The binder covered a patch made almost entirely of loops on a copper-binding protein of the cupredoxin family from Rhodobacterales. This surface mixed phenylalanine, proline and histidine rings with charged and small polar residues. The binder was an antibody Fv, numbered here sequentially along each chain. All structures and effects described came from a structure prediction model and may not reflect real binding.

Target sequence: MTTRRAFLAQSALGAAALAGLPRAAFAAGHQVTIQDFAFSPADLTVAAGDTVTFTNNDGAPHTATADGGAFDSGRMTRGMMSAITFETPGTYPYHCDFHPNMTGTITVT

Starting design: VH: QVQLVQSGAEVKKPGESVKVSCKASGYTSSDYDMHWVRQAPGQGLEWMGWIFVDDLFPQYNEKFKGRVTITADKSTSTAYMELSSLRSEDTAVYYCARGGSHLGYWGQGTTVTVSS VL: DIQMTQSPSSLSASVGDRVTITCKASQNIRYWLAWYQQKPGKAPKLLISSASRLQSGVPSRFSGSGSGTDFTLTISSLQPEDFATYFCQQYFDLSFTFGQGTKVEIK

A model of the two together, with the target as the first chain:
């Protein structure tokens, strides 16, 4: 069964007078396009808290599955999207489970 | 239980075509693909192609360049493999198999004999 | 295409023997390798995926190891029902190439 992750709601950006409160900001939206059996960009650097949206433009189904198990988009058929929010800094190599030679890396700073 | 039941044995002449069917039952339809693999007598296994049944999207082994066609009918849960321009070296048992990238469920096999 | 070369092509063994079959890929396939068992007149049966992941219902005497280009299937103590032909298969790329098989025969 293919699992979809819900897209995180944006937070309002405001000028807060109180130092130390979490600043509500729009998470940066990053796109990884799957086309011609490749992730584009294959190597992507994001900040902790950012969301990456994977979009499948191929007719074949694909996944974005972390090699170490940290995330899995599930099965994405033609035109489907999966949004994944990255909270923990680190390097996350990943692949397509159907086509394991399709690889990419998300680096979270 | 997942079951894959294939059509019966075929005897063909060189130059003809063969179409083998594979009916699937006992599975959830949303998470399957169907592969076709053949095995010549006394030989190893050769992957021919697959189809993602929900998308009706086939992918083929380049070796069969234009001779293989893989299709599916979602309403009958049946996949088909057609091999055209048959040669004697196409004599083999043809299997359908199901799974992601590794093949956990196999049909019983269909023997195709190509003889002059 | 990624070529998969098995060794040996056949072997003779007795019940209780430790059997080792190797599979070599022509390029790095990481761990995207499966092992199958096939008995005469039957479809292949999946034993191991991801180089070392034993499938449900497969006896624990079967094990797989290796990564990159060199892989091994081991049967720790051969049983009468293990006389069969064994195949490796890479599923790293879309060629889905099988090894040519290793026939395990009774000595």
């Amino acid at each position: 069964m293919t699992t979809r992750r819900a897209f995180l709601a944006q937070s309002a950006l405001g000028a807060a007078a109180l130092a130390g409160l979490p600043r509500a900001a729009f998470a940066a939206g990053h796109q990884v396009t799957i086309q011609d059996f490749a992730f584009s960009p294959a190597d992507l650097t994001v900040a902790a808290g950012d969301t990456v949206t994977f979009t499948n433009n191929d007719g074949a189904p694909h996944t974005a599955t972390a090699d170490g198990g940290a995330f899995d988009s599930g099965r994405m058929t033609r035109g489907m999207m999966s949004a994944i929010t990255f909270e923990t800094p680190g390097t996350y190599p990943y692949h397509c489970d159907f086509h394991p030679n399709m690889t990419g890396t998300i680096t979270v700073t | 239980q997942v079951q894959l039941v294939q059509s019966g044995a075929e005897v063909k002449k060189p130059g003809e075509s063969v179409k083998v069917s594979c009916k699937a039952s006992g599975y959830t339809s949303s998470d399957y693909d169907m592969h076709w693999v053949r095995q010549a007598p006394g030989q190893g296994l050769e992957w021919m192609g697959w189809i993602f049944v929900d998308d009706l999207f086939p992918q083929y082994n380049e070796k069969f360049k234009g001779r293989v066609t893989i299709t599916a009918d979602k309403s009958t849960s049946t996949a088909y493999m057609e091999l055209s321009s048959l040669r004697s070296e196409d004599t083999a048992v043809y299997y359908c198999a199901r799974g992601g990238s590794h093949l956990g469920y196999w049909g019983q096999g269909t023997t195709v004999t190509v003889s002059s | 295409d990624i070529q998969m070369t098995q060794s040996p092509s056949s072997l003779s063994a007795s019940v209780g023997d430790r059997v080792t079959i190797t599979c070599k890929a022509s390029q790095n396939i990481r761990y995207w390798l499966a092992w199958y068992q096939q008995k005469p007149g039957k479809a292949p049966k999946l034993l191991i995926s991801s180089a070392s992941r034993l499938q449900s219902g497969v006896p624990s005497r079967f094990s797989g190891s290796g990564s990159g280009t060199d892989f091994t299937l081991t049967i720790s103590s051969l049983q009468p029902e293990d006389f069969a032909t064994y195949f490796c298969q890479q599923y790293f790329d879309l060629s889905f190439t099988f090894g040519q098989g290793t026939k395990v025969e009774i000595k």

Each variant was built on, and compared with, the best design so far, called the reference. At first this was the starting design.

Heavy-chain Gln59Met + light-chain Phe92His greatly diminished predicted binding. Heavy-chain Gln59, in CDR-H2, had rested against target Phe37 and hydrogen-bonded to His99. Light-chain Phe92, in CDR-L3, had covered target Pro100 and Asn101, with a backbone hydrogen bond to the latter. Methionine lacks glutamine's amide, and histidine is smaller and more polar than phenylalanine, so either could have mattered. The variant could not be placed reliably on the target.

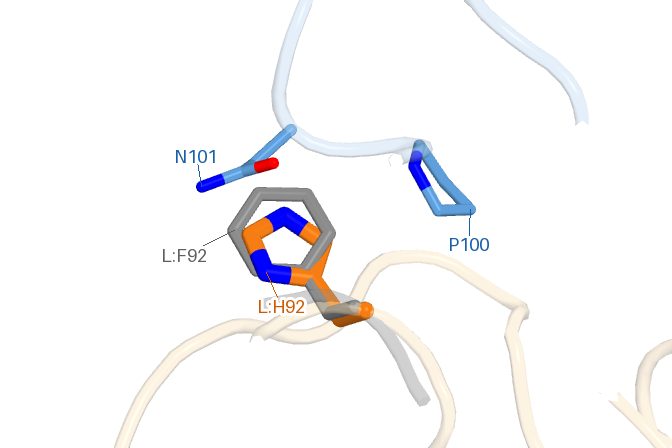
Light-chain Phe92His is shown beside target Pro100 and Asn101, with the old side chain gray, the new one orange and target residues blue. These views use one predicted model apiece and draw its polar contacts as dashes; the text counts only contacts that most of the models share.

Heavy-chain Phe52Val + light-chain Tyr31Leu was predicted to reduce affinity sharply. Heavy-chain Phe52, in CDR-H2, had lain against target Pro61 and Phe98, whereas light-chain Tyr31, in CDR-L1, had only grazed target Asp67. The variant's binding geometry was uncertain. Losing the ring with more contacts seemed the likelier cause, although the pair could not establish that.

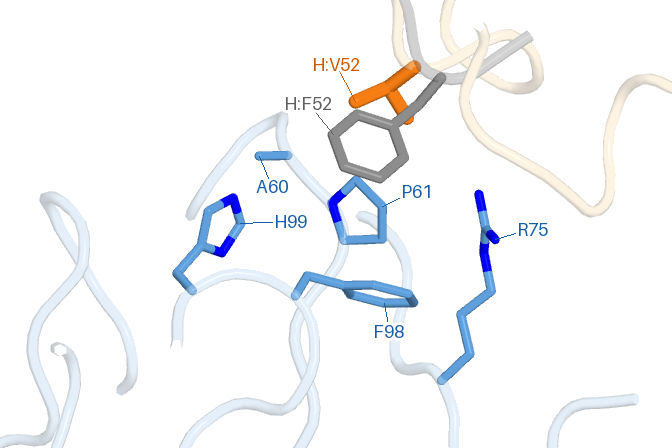
Heavy-chain Phe52Val is overlaid on the earlier pose near target Pro61, Phe98 and His99.

The modelled effect of heavy-chain Ser101Gly left target engagement comparable to the reference. This CDR-H3 serine had hydrogen-bonded to the backbone of target Phe98, and glycine made no consistent contact. The bond apparently added little, perhaps because water can satisfy such groups about as well. The reference stayed.

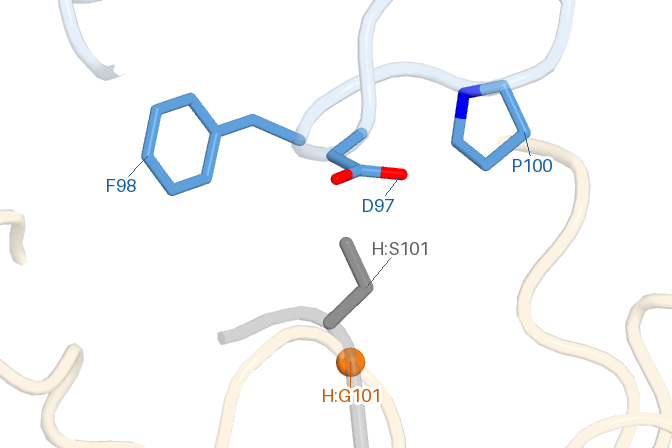
Heavy-chain Ser101Gly is shown with target Asp97, Phe98 and Pro100.

The light-chain Arg30Glu variant's engagement was expected to fade severely. The CDR-L1 arginine had formed a salt bridge with target Asp67, and no dependable arrangement of the complex emerged without it. Reversing the charge probably replaced attraction with repulsion between two carboxylates.

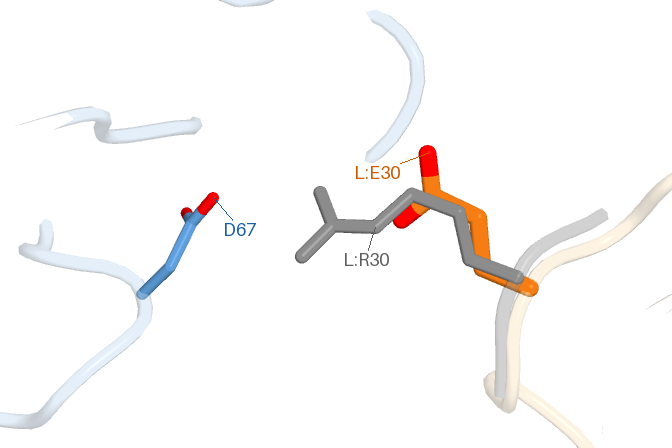
Light-chain Arg30Glu is shown with target Asp67.

With heavy-chain Asp55Tyr, predicted binding was much diminished. The aspartate, in CDR-H2, had sat against target Thr77, and the tyrosine variant found no convincing fit. A bulky, neutral ring may have been hard to accommodate where a small acid had been.

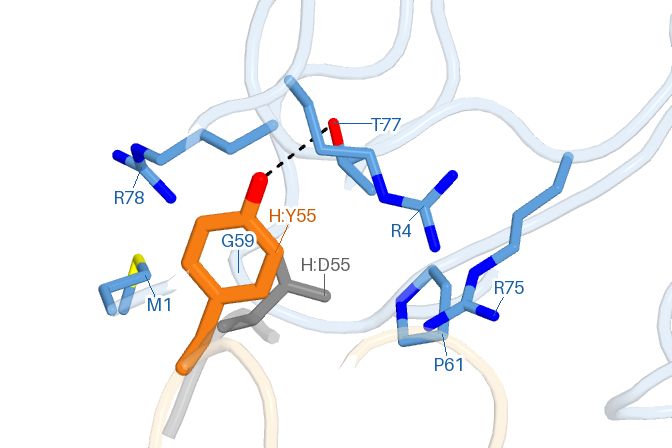
Heavy-chain Asp55Tyr is shown among target residues including Pro61, Arg75 and Thr77.

Heavy-chain Tyr32Leu + Phe57Trp was computed to be roughly affinity-neutral. In CDR-H1, leucine lost the tyrosine's faint contact with target Arg75, while neighboring heavy-chain Asp33 gained a salt bridge to that arginine. In CDR-H2, tryptophan covered target Gly59 and Ala60 as phenylalanine had; such small residues plausibly left room for either ring. Neither substitution was kept.

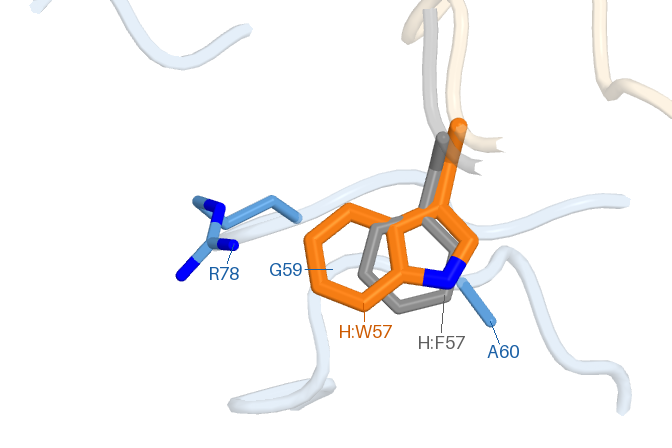
Heavy-chain Phe57Trp is shown with target Gly59, Ala60 and Arg78.

Heavy-chain Gly100Ile improved modelled engagement relative to the reference. Glycine had offered no lasting contact from this CDR-H3 position, but isoleucine reached target Asp97 and Phe98. Placing a hydrophobic side chain against the phenylalanine probably buried more nonpolar surface. The salt bridge from heavy-chain Asp33 to target Arg75 also appeared, although it had accompanied no net gain in the previous variant. This design became the reference.

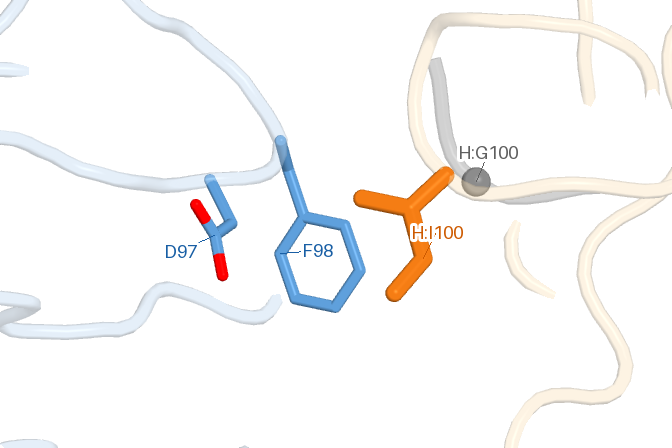
Heavy-chain Gly100Ile is shown with target Asp97 and Phe98.

For heavy-chain Asp31Gly + Phe52His, engagement was predicted to fall steeply. Heavy-chain Asp31, in CDR-H1, had made no regular contact, while Phe52 had met target Pro61 and Phe98. No trustworthy placement resulted. Histidine's polar ring may have suited those nonpolar partners poorly, though glycine could also have loosened its own loop.

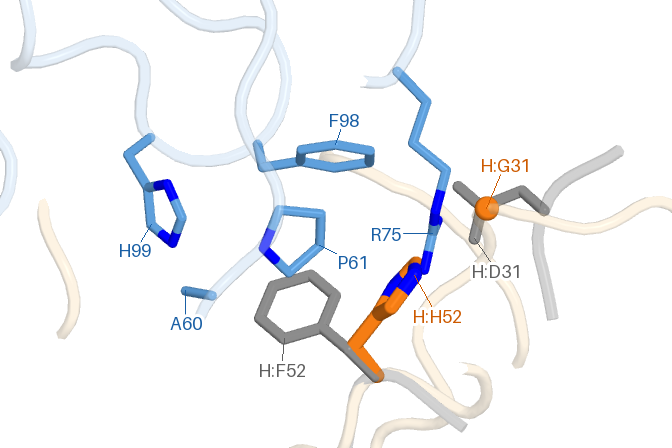
Heavy-chain Phe52His and Asp31Gly are overlaid on the earlier pose with target Pro61, Arg75, Phe98 and His99.

Light-chain Trp32Tyr strongly diminished expected binding. The CDR-L1 tryptophan had spanned target His95, on a strand, and Pro100, in a loop. With tyrosine, the complex was poorly defined. Being aromatic was evidently insufficient, perhaps because covering both partners took the broad face of two fused rings.

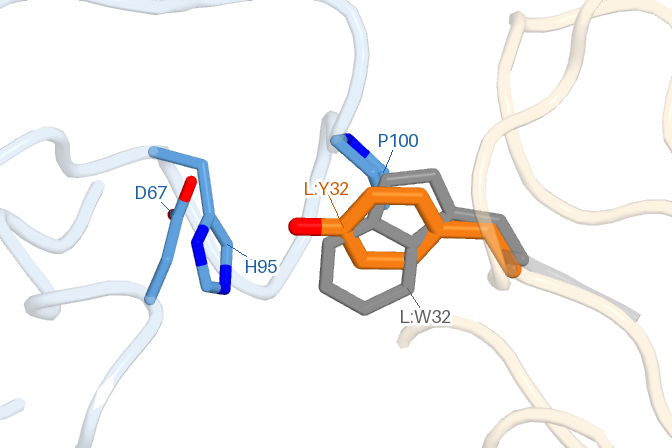
Light-chain Trp32Tyr is overlaid on the earlier pose near target Asp67, His95 and Pro100.

Light-chain Phe92Val was predicted to be a strongly affinity-reducing change. The phenylalanine's contacts with target Pro100 and Asn101 gave way to an uncertain docking. Valine could in principle make the same backbone hydrogen bond, so the result pointed to the side chain. A large nonpolar ring seemed to matter, consistent with the earlier pair containing histidine here.

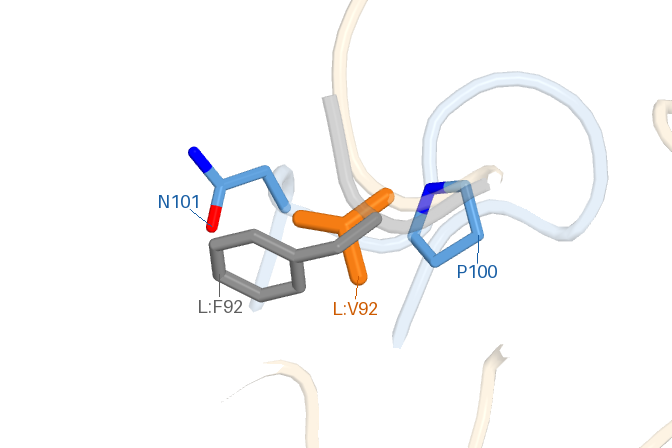
Light-chain Phe92Val is shown with target Pro100 and Asn101.

Heavy-chain Phe52Asn put computed engagement far below the reference. A small polar amide replaced the ring that had lain on target Pro61 and Phe98, and the binder had no well-determined position. Made alone, this substitution showed that a change at heavy-chain 52 was enough for a large loss, probably by removing nonpolar contact.

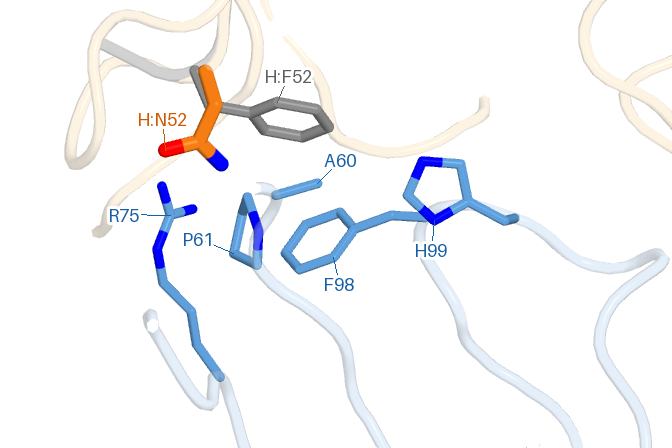
Heavy-chain Phe52Asn is overlaid on the earlier pose near target Pro61, Phe98 and His99.

The heavy-chain Trp50Phe variant's engagement was expected to weaken drastically. This CDR-H2 tryptophan had touched target His99 in the starting design and leaned on Phe98 in the reference. With phenylalanine, the model settled on no reliable complex. The smaller ring may have left a gap against the target or given less support to neighboring binder loops.

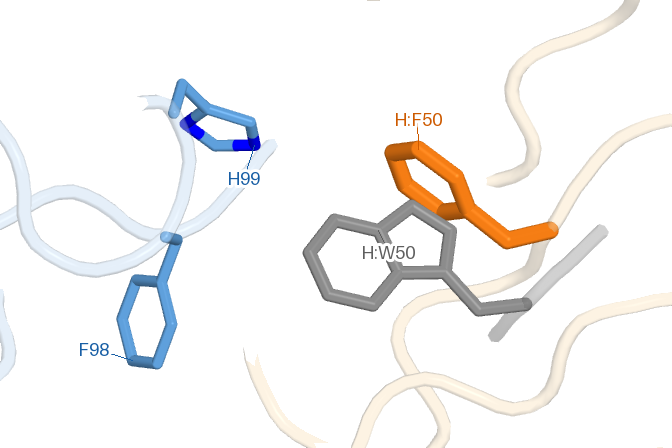
Heavy-chain Trp50Phe is shown with target Phe98 and His99.

Heavy-chain Phe57Tyr + Ile100Met roughly preserved predicted binding. Tyrosine still covered target Gly59 and Ala60, and methionine still reached target Asp97 and Phe98. Unless opposing effects cancelled, both positions accepted some variety, the first among aromatic rings and the second among hydrophobic chains. The reference was unchanged.

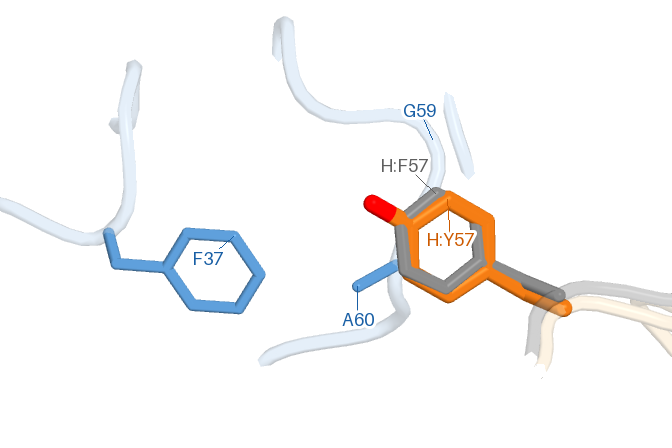
Heavy-chain Phe57Tyr is shown with target Phe37, Gly59 and Ala60.

Heavy-chain Asp55Glu + Ser101Thr was modelled as an affinity-enhancing change. In the reference, heavy-chain Asp55 had touched target Pro61 and Thr77 and formed a salt bridge with Arg75. Glutamate kept all three, perhaps more comfortably with its longer reach, and retained the charge that tyrosine had removed. Threonine traded serine's hydrogen bonds to the backbone of target Asp97 and Phe98 for packing against Phe98, plausibly through its extra methyl group. Neither could be credited alone, and both entered the new reference.

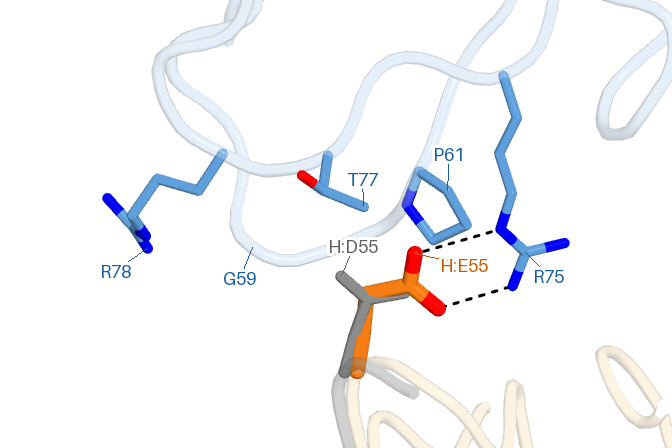
Heavy-chain Asp55Glu is shown among target residues including Pro61, Arg75 and Thr77.

Under heavy-chain Phe52Ile + light-chain Asp93Ser, predicted engagement was greatly reduced. The phenylalanine had by now contacted target Pro61, Phe98 and His99; isoleucine kept the first two but lost His99. In CDR-L3, serine merely brushed target Asn101, as aspartate had. The pair left the cause open, but it fitted the other variants at heavy-chain 52 in suggesting that a flat nonpolar ring was needed, beyond hydrophobicity alone.

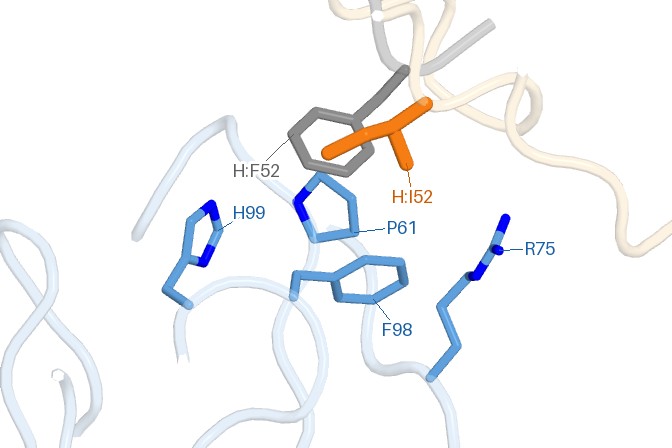
Heavy-chain Phe52Ile is shown with target Pro61, Arg75, Phe98 and His99.

The heavy-chain Asp54Glu variant's engagement was expected to remain about steady. The CDR-H2 aspartate had skimmed target Arg75, and glutamate made similarly light contact with Arg75 and Thr77. Heavy-chain Asp31 also gained a backbone hydrogen bond to that arginine. These additions brought no clear benefit, possibly because other acids already engaged it, and the substitution was not retained.

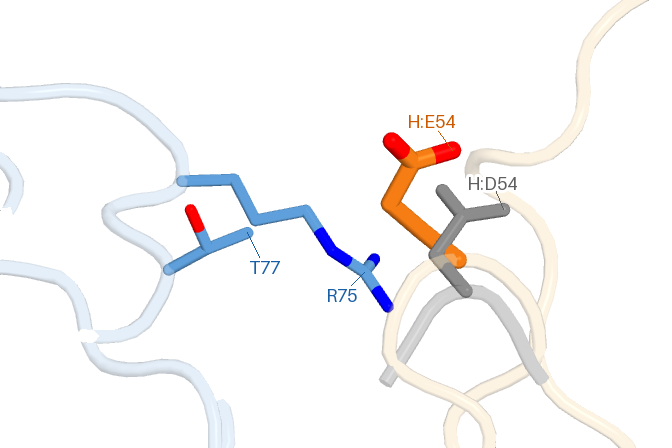
Heavy-chain Asp54Glu is shown with target Arg75 and Thr77.

Light-chain Asp93Gln enhanced predicted binding. Where aspartate had scarcely reached target Asn101, glutamine settled against it. The longer, neutral side chain probably closed the distance, which serine had not done, without bringing a charge into the contact. This variant became the reference.

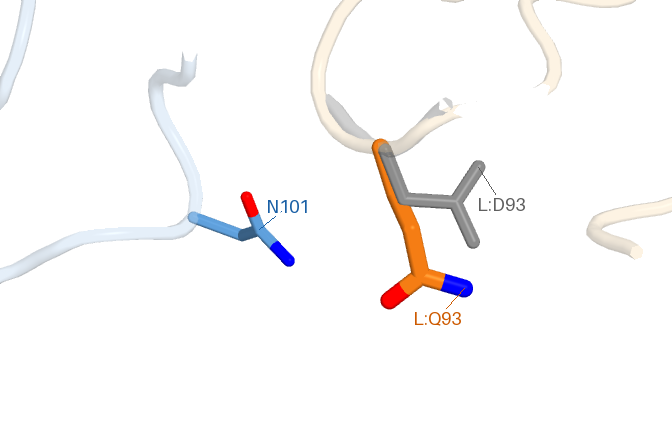
Light-chain Asp93Gln is shown with target Asn101.

That design was the best overall, carrying heavy-chain Asp55Glu + Gly100Ile + Ser101Thr and light-chain Asp93Gln. It was predicted to bind far better than the starting design, with a confidently modelled interface.

Final design: VH: QVQLVQSGAEVKKPGESVKVSCKASGYTSSDYDMHWVRQAPGQGLEWMGWIFVDELFPQYNEKFKGRVTITADKSTSTAYMELSSLRSEDTAVYYCARGITHLGYWGQGTTVTVSS VL: DIQMTQSPSSLSASVGDRVTITCKASQNIRYWLAWYQQKPGKAPKLLISSASRLQSGVPSRFSGSGSGTDFTLTISSLQPEDFATYFCQQYFQLSFTFGQGTKVEIK

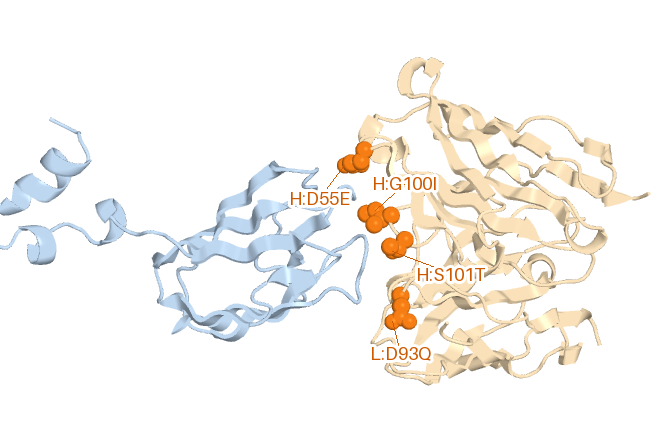
The whole final complex is shown with the target pale blue, the binder pale orange and side chains that differ from the start as orange spheres.

The predictions favored large rings around the target's Phe98 loop: heavy-chain Trp50 on Phe98, heavy-chain Phe52 on Pro61, Phe98 and His99, light-chain Trp32 on His95 and Pro100, and light-chain Phe92 on Pro100 and Asn101. Heavy-chain 57, over target Phe37, Gly59 and Ala60, appeared to accept several aromatics. Beside these, the model favored a hydrophobic side chain at heavy-chain 100 for target Asp97 and Phe98, and glutamine at light-chain 93 for target Asn101. Heavy-chain Glu55 and Thr101 were favored as a pair. Heavy-chain Gln59 kept its contacts with target Phe37 and His99, though its importance was never tested alone.

The favored charges complemented the target's, with light-chain Arg30 facing Asp67 and heavy-chain Asp33, Asp54 and Glu55 all forming salt bridges to Arg75 in the final model. The predictions argued against an acid opposite target Asp67, a bulky neutral ring at heavy-chain 55, and shrinking any of the four central aromatics, even to another ring.